# Editing an antibody against a RusA endonuclease

The target is a RusA family crossover junction endodeoxyribonuclease from Allobaculum, possibly just one domain of it. The site is a stretch of beta strands and neighboring loops, and the binder is an antibody Fv. Nothing here has been made or assayed: structures and binding effects alike are predictions.

Target: MSEKTVIWIPGEPARVTHQSGTRHLRTGRSYKTKALKDWEATLKAALLPYRLEKPLEGPVSLTVTFGYQAKKKSNLWKWKTTRPDTDNMIKTVKDVMTRMGFWKDDAQIVVERCSKFWSKDPGIGIVVEPLEEDNGELIDDEEVER

Starting binder: VH: QVQLVQSGAEVKKPGASVKVSCKASGYTISNFYLSWVRQAPGQGLEWMGVIDAGGNTNYAQKLQGRVTMTTDTSTSTAYMELRSLRSDDTAVYYCARTIFFMLAVWGQGTTVTVSS VL: DIQMTQSPSSLSASVGDRVTITCRASEDVGIALSWYQQKPGKAPKLLIYAISELLTGVPSRFSGSGSGTDFTLTISSLQPEDFATYYCQQGYDLTTFGQGTKLEIK

Numbering runs sequentially along each chain, without an antibody scheme. Each mutant is compared with the reference, the best design so far.

## Mutant 1

Problem: What does light Y49->H/G91->L/Y92->N do to binding?

Solution: It is predicted to impair binding severely, leaving no reliable pose. In the reference, framework Y49 grazes target T63 and T65. In CDR-L3, G91 grazes target W77, while Y92 packs against target L76 and W77 and hydrogen-bonds to W77 through its backbone. Lost aromatic surface or crowding could be responsible.

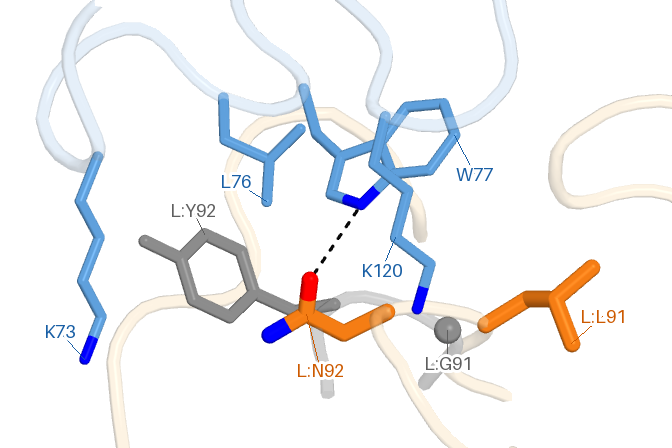
Light Y92->N and G91->L near target K73, L76, W77 and K120, with old side chains gray, new ones orange and target residues blue. These views use one predicted model apiece and draw its polar contacts as dashes; the text follows the consensus of the predictions, so the two can differ.

## Mutant 2

Problem: Does the binder bind better with light D93->L?

Solution: No, about the same in the prediction. Neither side chain at this CDR-L3 position makes lasting contact with the target. Neighboring light Y92 loses its backbone hydrogen bond to target W77, apparently at little cost.

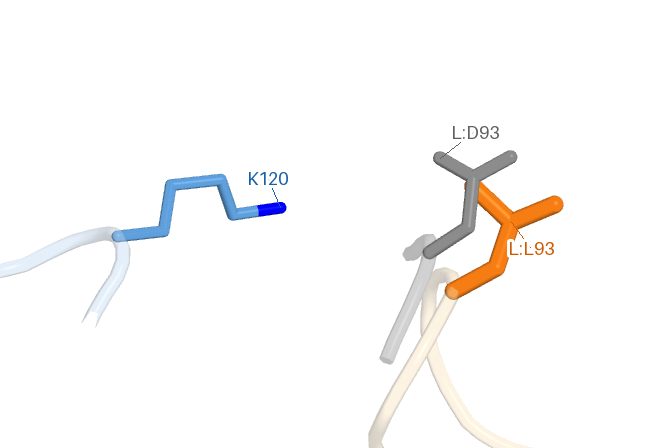
Light D93->L near target K120.

## Mutant 3

Problem: What is the effect of heavy G26->E/light D28->V/light A32->F?

Solution: Negative, strongly so in the model, which finds no convincing pose. Heavy G26 in CDR-H1 had no lasting contact. In CDR-L1, D28 brushed target K78 and A32 sat against target W77. Phenylalanine may not fit there, though this mutant cannot isolate the cause.

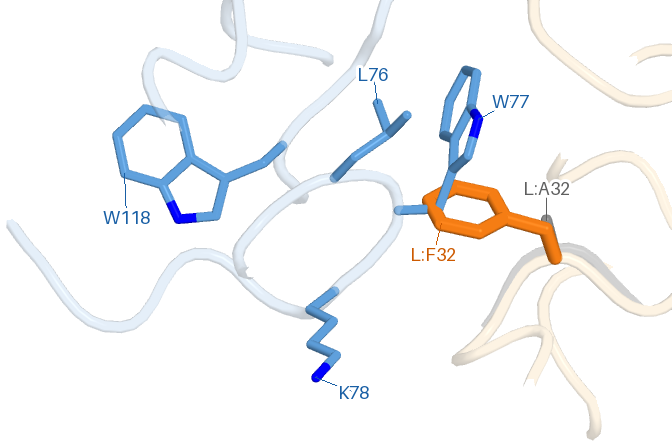
Light A32->F, overlaid on the earlier pose, with target L76, W77, K78 and W118.

## Mutant 4

Problem: Would heavy Y33->S hold the target more firmly?

Solution: No, it is expected to hold about as firmly. The CDR-H1 tyrosine packs against and hydrogen-bonds to target D121. Serine loses both interactions, and heavy Q1 leaves target E3, so these contacts seem dispensable.

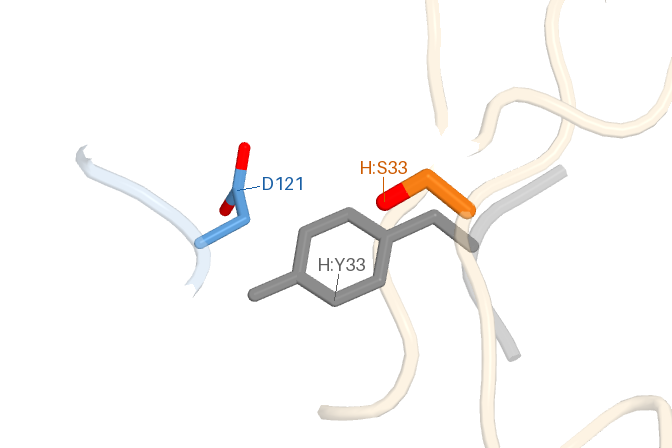
Heavy Y33->S near target D121.

## Mutant 5

Problem: Would heavy Y33->D/F100->P bind less well than the reference?

Solution: Yes, far less well by prediction, with no trustworthy pose. F100 in CDR-H3 nestled among target W8, T65, G67, W77, F117, S119 and G123. Proline probably cannot fill that space and may distort the loop. Aspartate at heavy 33 could also repel target D121.

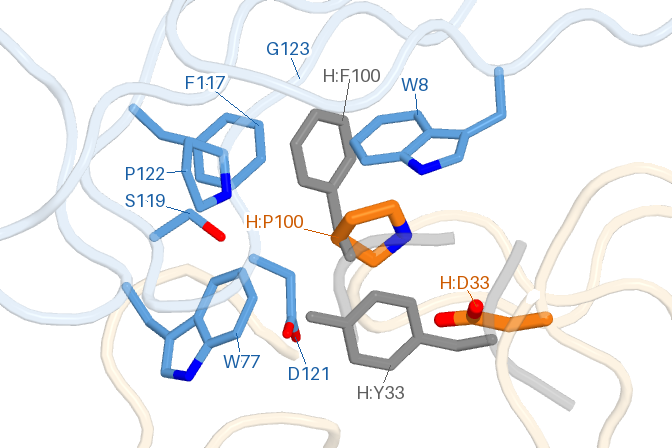
Heavy F100->P and Y33->D with target W8, W77, F117 and D121.

## Mutant 6

Problem: What does heavy A104->Y do to binding?

Solution: It enhances predicted binding and becomes the reference. The CDR-H3 alanine made no lasting contact, whereas tyrosine reaches target V127, plausibly covering exposed hydrophobic surface on that strand. Elsewhere, light D28 gains a salt bridge with target K78, and heavy Q1 trades packing on target E3 for a backbone hydrogen bond.

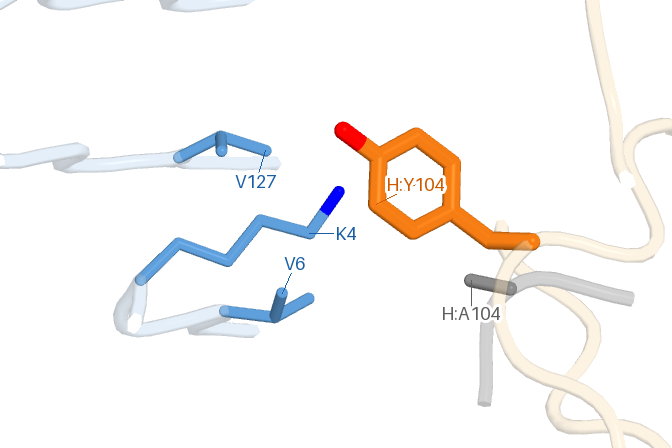
Heavy A104->Y with target K4, V6 and V127.

## Mutant 7

Problem: Does the binder bind better with heavy F100->N/light A50->S/light L54->I?

Solution: No, the prediction is far worse and the pose uncertain. In CDR-L2, A50 rested on target W79 and the L54 backbone hydrogen-bonded to target R113. Putting polar asparagine into heavy F100's aromatic surroundings is a likely problem, but the light edits may contribute.

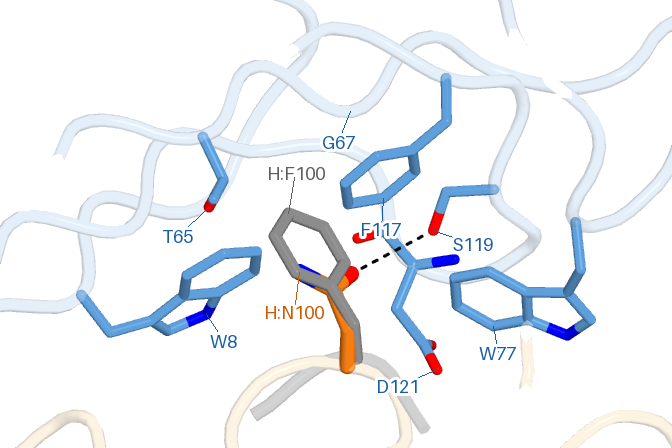
Heavy F100->N with target W8, T65, W77 and F117.

## Mutant 8

Problem: What is the effect of heavy Y104->Q?

Solution: Negative, as computed. Tyrosine packed against target V127, but glutamine only skims V6 and V127, and heavy Q1 loses its hydrogen bond to target E3. With alanine also behind tyrosine, this valine patch seems to prefer a broad ring.

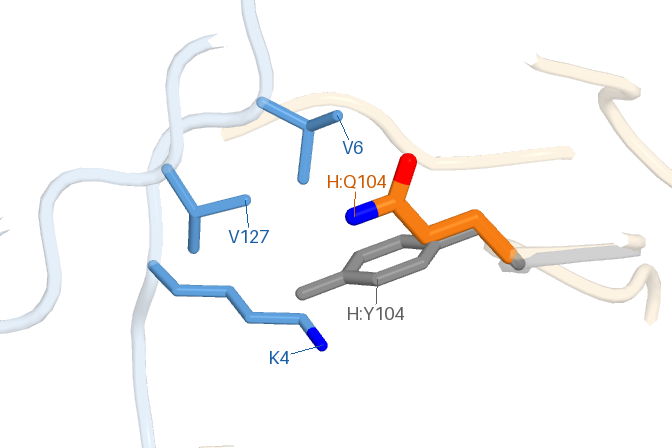
Heavy Y104->Q with target K4, V6 and V127.

## Mutant 9

Problem: Would light D28->S/A32->E/L54->V hold the target more firmly?

Solution: No, far less firmly in the model, with no dependable pose. Serine cannot keep D28's salt bridge to target K78, and glutamate brings bulk and charge where A32 met target W77. L54 bonded to target R113 through its backbone, which valine could in principle do. Any of these edits may share the blame.

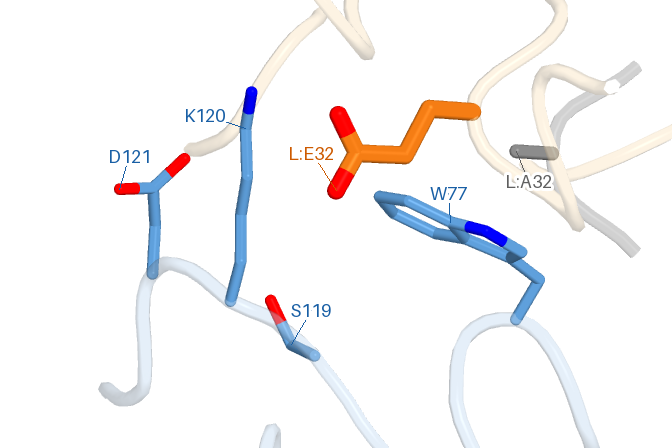
Light A32->E with target W77, S119, K120 and D121.

## Mutant 10

Problem: Would heavy T98->K/light L55->D bind less well than the reference?

Solution: No, it is predicted to bind better, and both edits are carried forward. In CDR-H3, T98 had no lasting contact, while lysine forms a salt bridge with target D121. In CDR-L2, L55 grazed target R113, while aspartate pairs with target K4.

Light T56 also shifts its hydrogen bonding from target S61 to K4 and E129, and light D28 loses its bridge to target K78. Complementary charge plausibly explains the gain, though neither edit is tried alone.

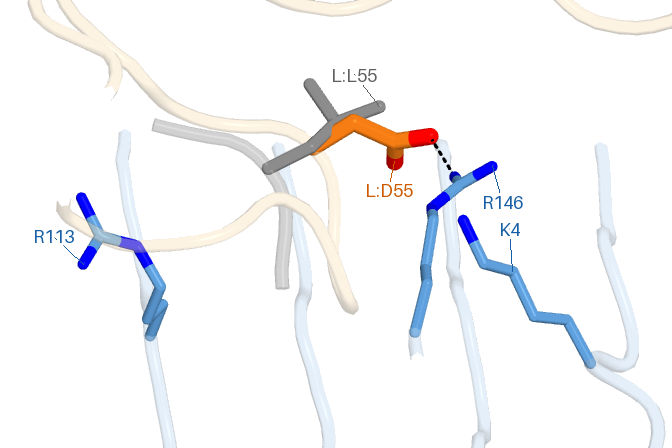
Light L55->D with target K4, R113 and R146.

## Mutant 11

Problem: What does heavy Y27->F do to binding?

Solution: It leaves predicted binding essentially unchanged. Without its hydroxyl, this CDR-H1 ring goes from brushing target Y50 to packing against it, which is not enough to replace the reference.

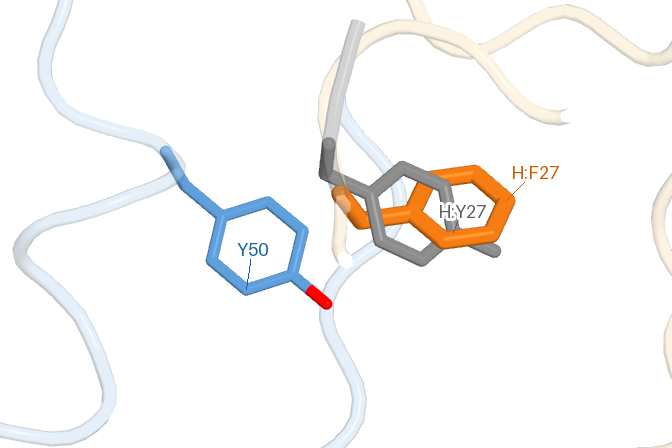
Heavy Y27->F near target Y50.

## Mutant 12

Problem: Does the binder bind better with heavy N31->L/light D93->E?

Solution: No, the modelled binding is about the same. Heavy N31 in CDR-H1 packed against target P10 and made a backbone hydrogen bond to target W8, while light D93 grazed target K120. Neither replacement keeps a lasting contact, suggesting these interactions add little.

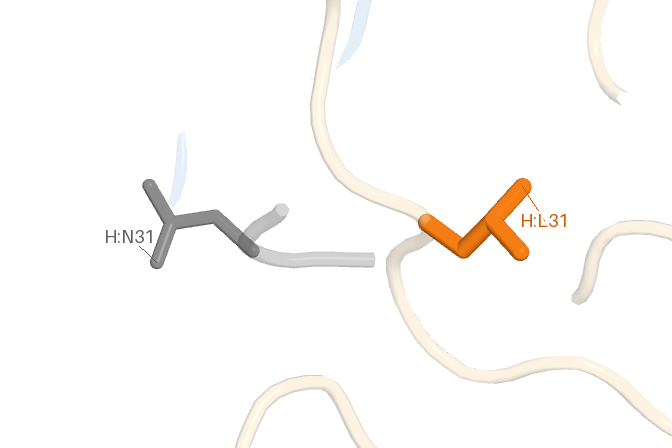
Heavy N31->L, with the old binder overlaid on the new pose and no target residue close enough to draw.

## Mutant 13

Problem: What is the effect of heavy F100->W/F101->W?

Solution: Negative, by prediction. In CDR-H3, W101 packs against target W77 and F117 as F101 did. W100 keeps much of the old packing and adds hydrogen bonds to target S119 and the D121 backbone. However, heavy K98 loses its bridge to target D121, and heavy N31 and light T56 lose backbone hydrogen bonds. The larger rings may nudge their neighbors out of place.

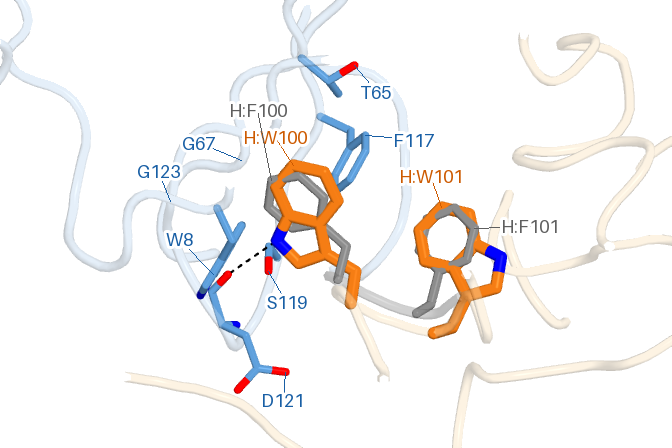
Heavy F100->W and F101->W with target W8, F117, S119 and D121.

## Mutant 14

Problem: Would heavy Y33->W hold the target more firmly?

Solution: No, it is expected to hold about as firmly. Tryptophan keeps the packing against target D121 but drops the hydrogen bond. As with serine, that bond appears to matter little.

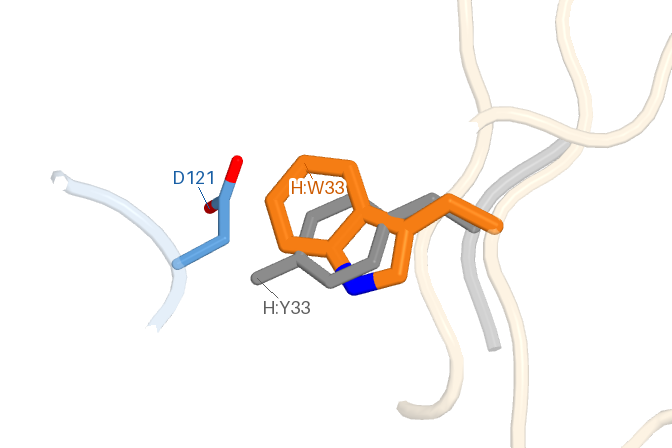
Heavy Y33->W near target D121.

## Mutant 15

Problem: Would heavy N31->L/D52->Y/R97->I bind less well than the reference?

Solution: No, it is predicted to bind better and becomes the reference. This time L31 leaves target W8 and P10 to pack against the helix residues P49 and Y50. In CDR-H2, Y52 grazes target D121, where aspartate had no lasting contact. In CDR-H3, I97 gives up arginine's hydrogen bonds to target Y50 and the V6 backbone.

Heavy F32 now packs against target Y50, heavy Y33 moves from target D121 to W8, and light D93 pairs with target K120. Removing arginine may let CDR-H1 settle onto hydrophobic surface. L31 brought no gain in mutant 12, so the credit stays with the combination.

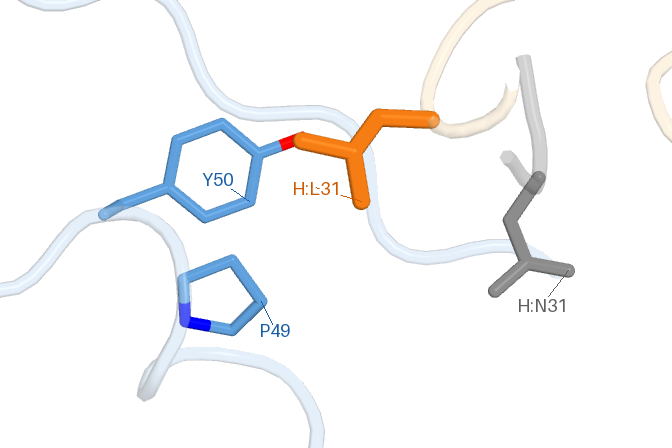
Heavy N31->L, with the old binder overlaid on the new pose, beside target P49 and Y50.

## What this target wants

The best design is mutant 15, carrying heavy N31->L/D52->Y/R97->I/T98->K/A104->Y and light L55->D. It is predicted to bind far better than the start, with a confidently modelled interface.

Final binder: VH: QVQLVQSGAEVKKPGASVKVSCKASGYTISLFYLSWVRQAPGQGLEWMGVIYAGGNTNYAQKLQGRVTMTTDTSTSTAYMELRSLRSDDTAVYYCAIKIFFMLYVWGQGTTVTVSS VL: DIQMTQSPSSLSASVGDRVTITCRASEDVGIALSWYQQKPGKAPKLLIYAISELDTGVPSRFSGSGSGTDFTLTISSLQPEDFATYYCQQGYDLTTFGQGTKLEIK

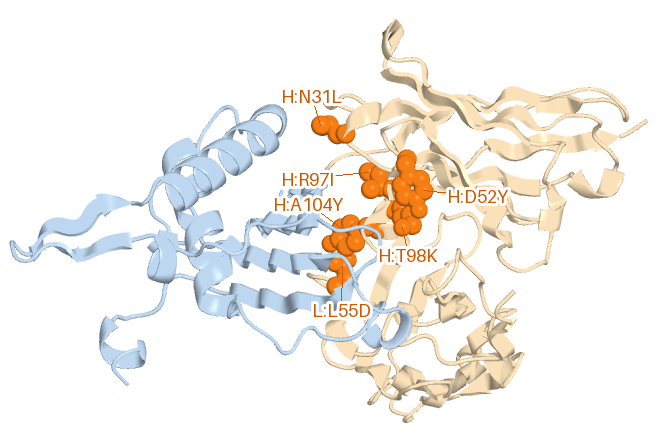
The final complex, with the target pale blue, the binder pale orange and side chains that differ from the start as orange spheres.

The predictions favor an aromatic core: phenylalanines at heavy 100 and 101 against target W77 and F117, heavy I99 on target W8, and tyrosine at heavy 104 over target V6 and V127. Light I31, A32 and Y92 surround target W77, while hydrophobic CDR-H1 residues cover target P49 and Y50.

Around that core, they favor matched charges, with lysine at heavy 98 facing target D121 and aspartate at light 55 facing target K4. Heavy 27, heavy 33 and light 93 tolerate some variation.

They disfavor glutamine at heavy 104 and paired tryptophans at heavy 100 and 101. Every mutant that removes the aromatic ring at heavy 100 or light 92, or enlarges light A32, fares far worse in the model, although always alongside other edits.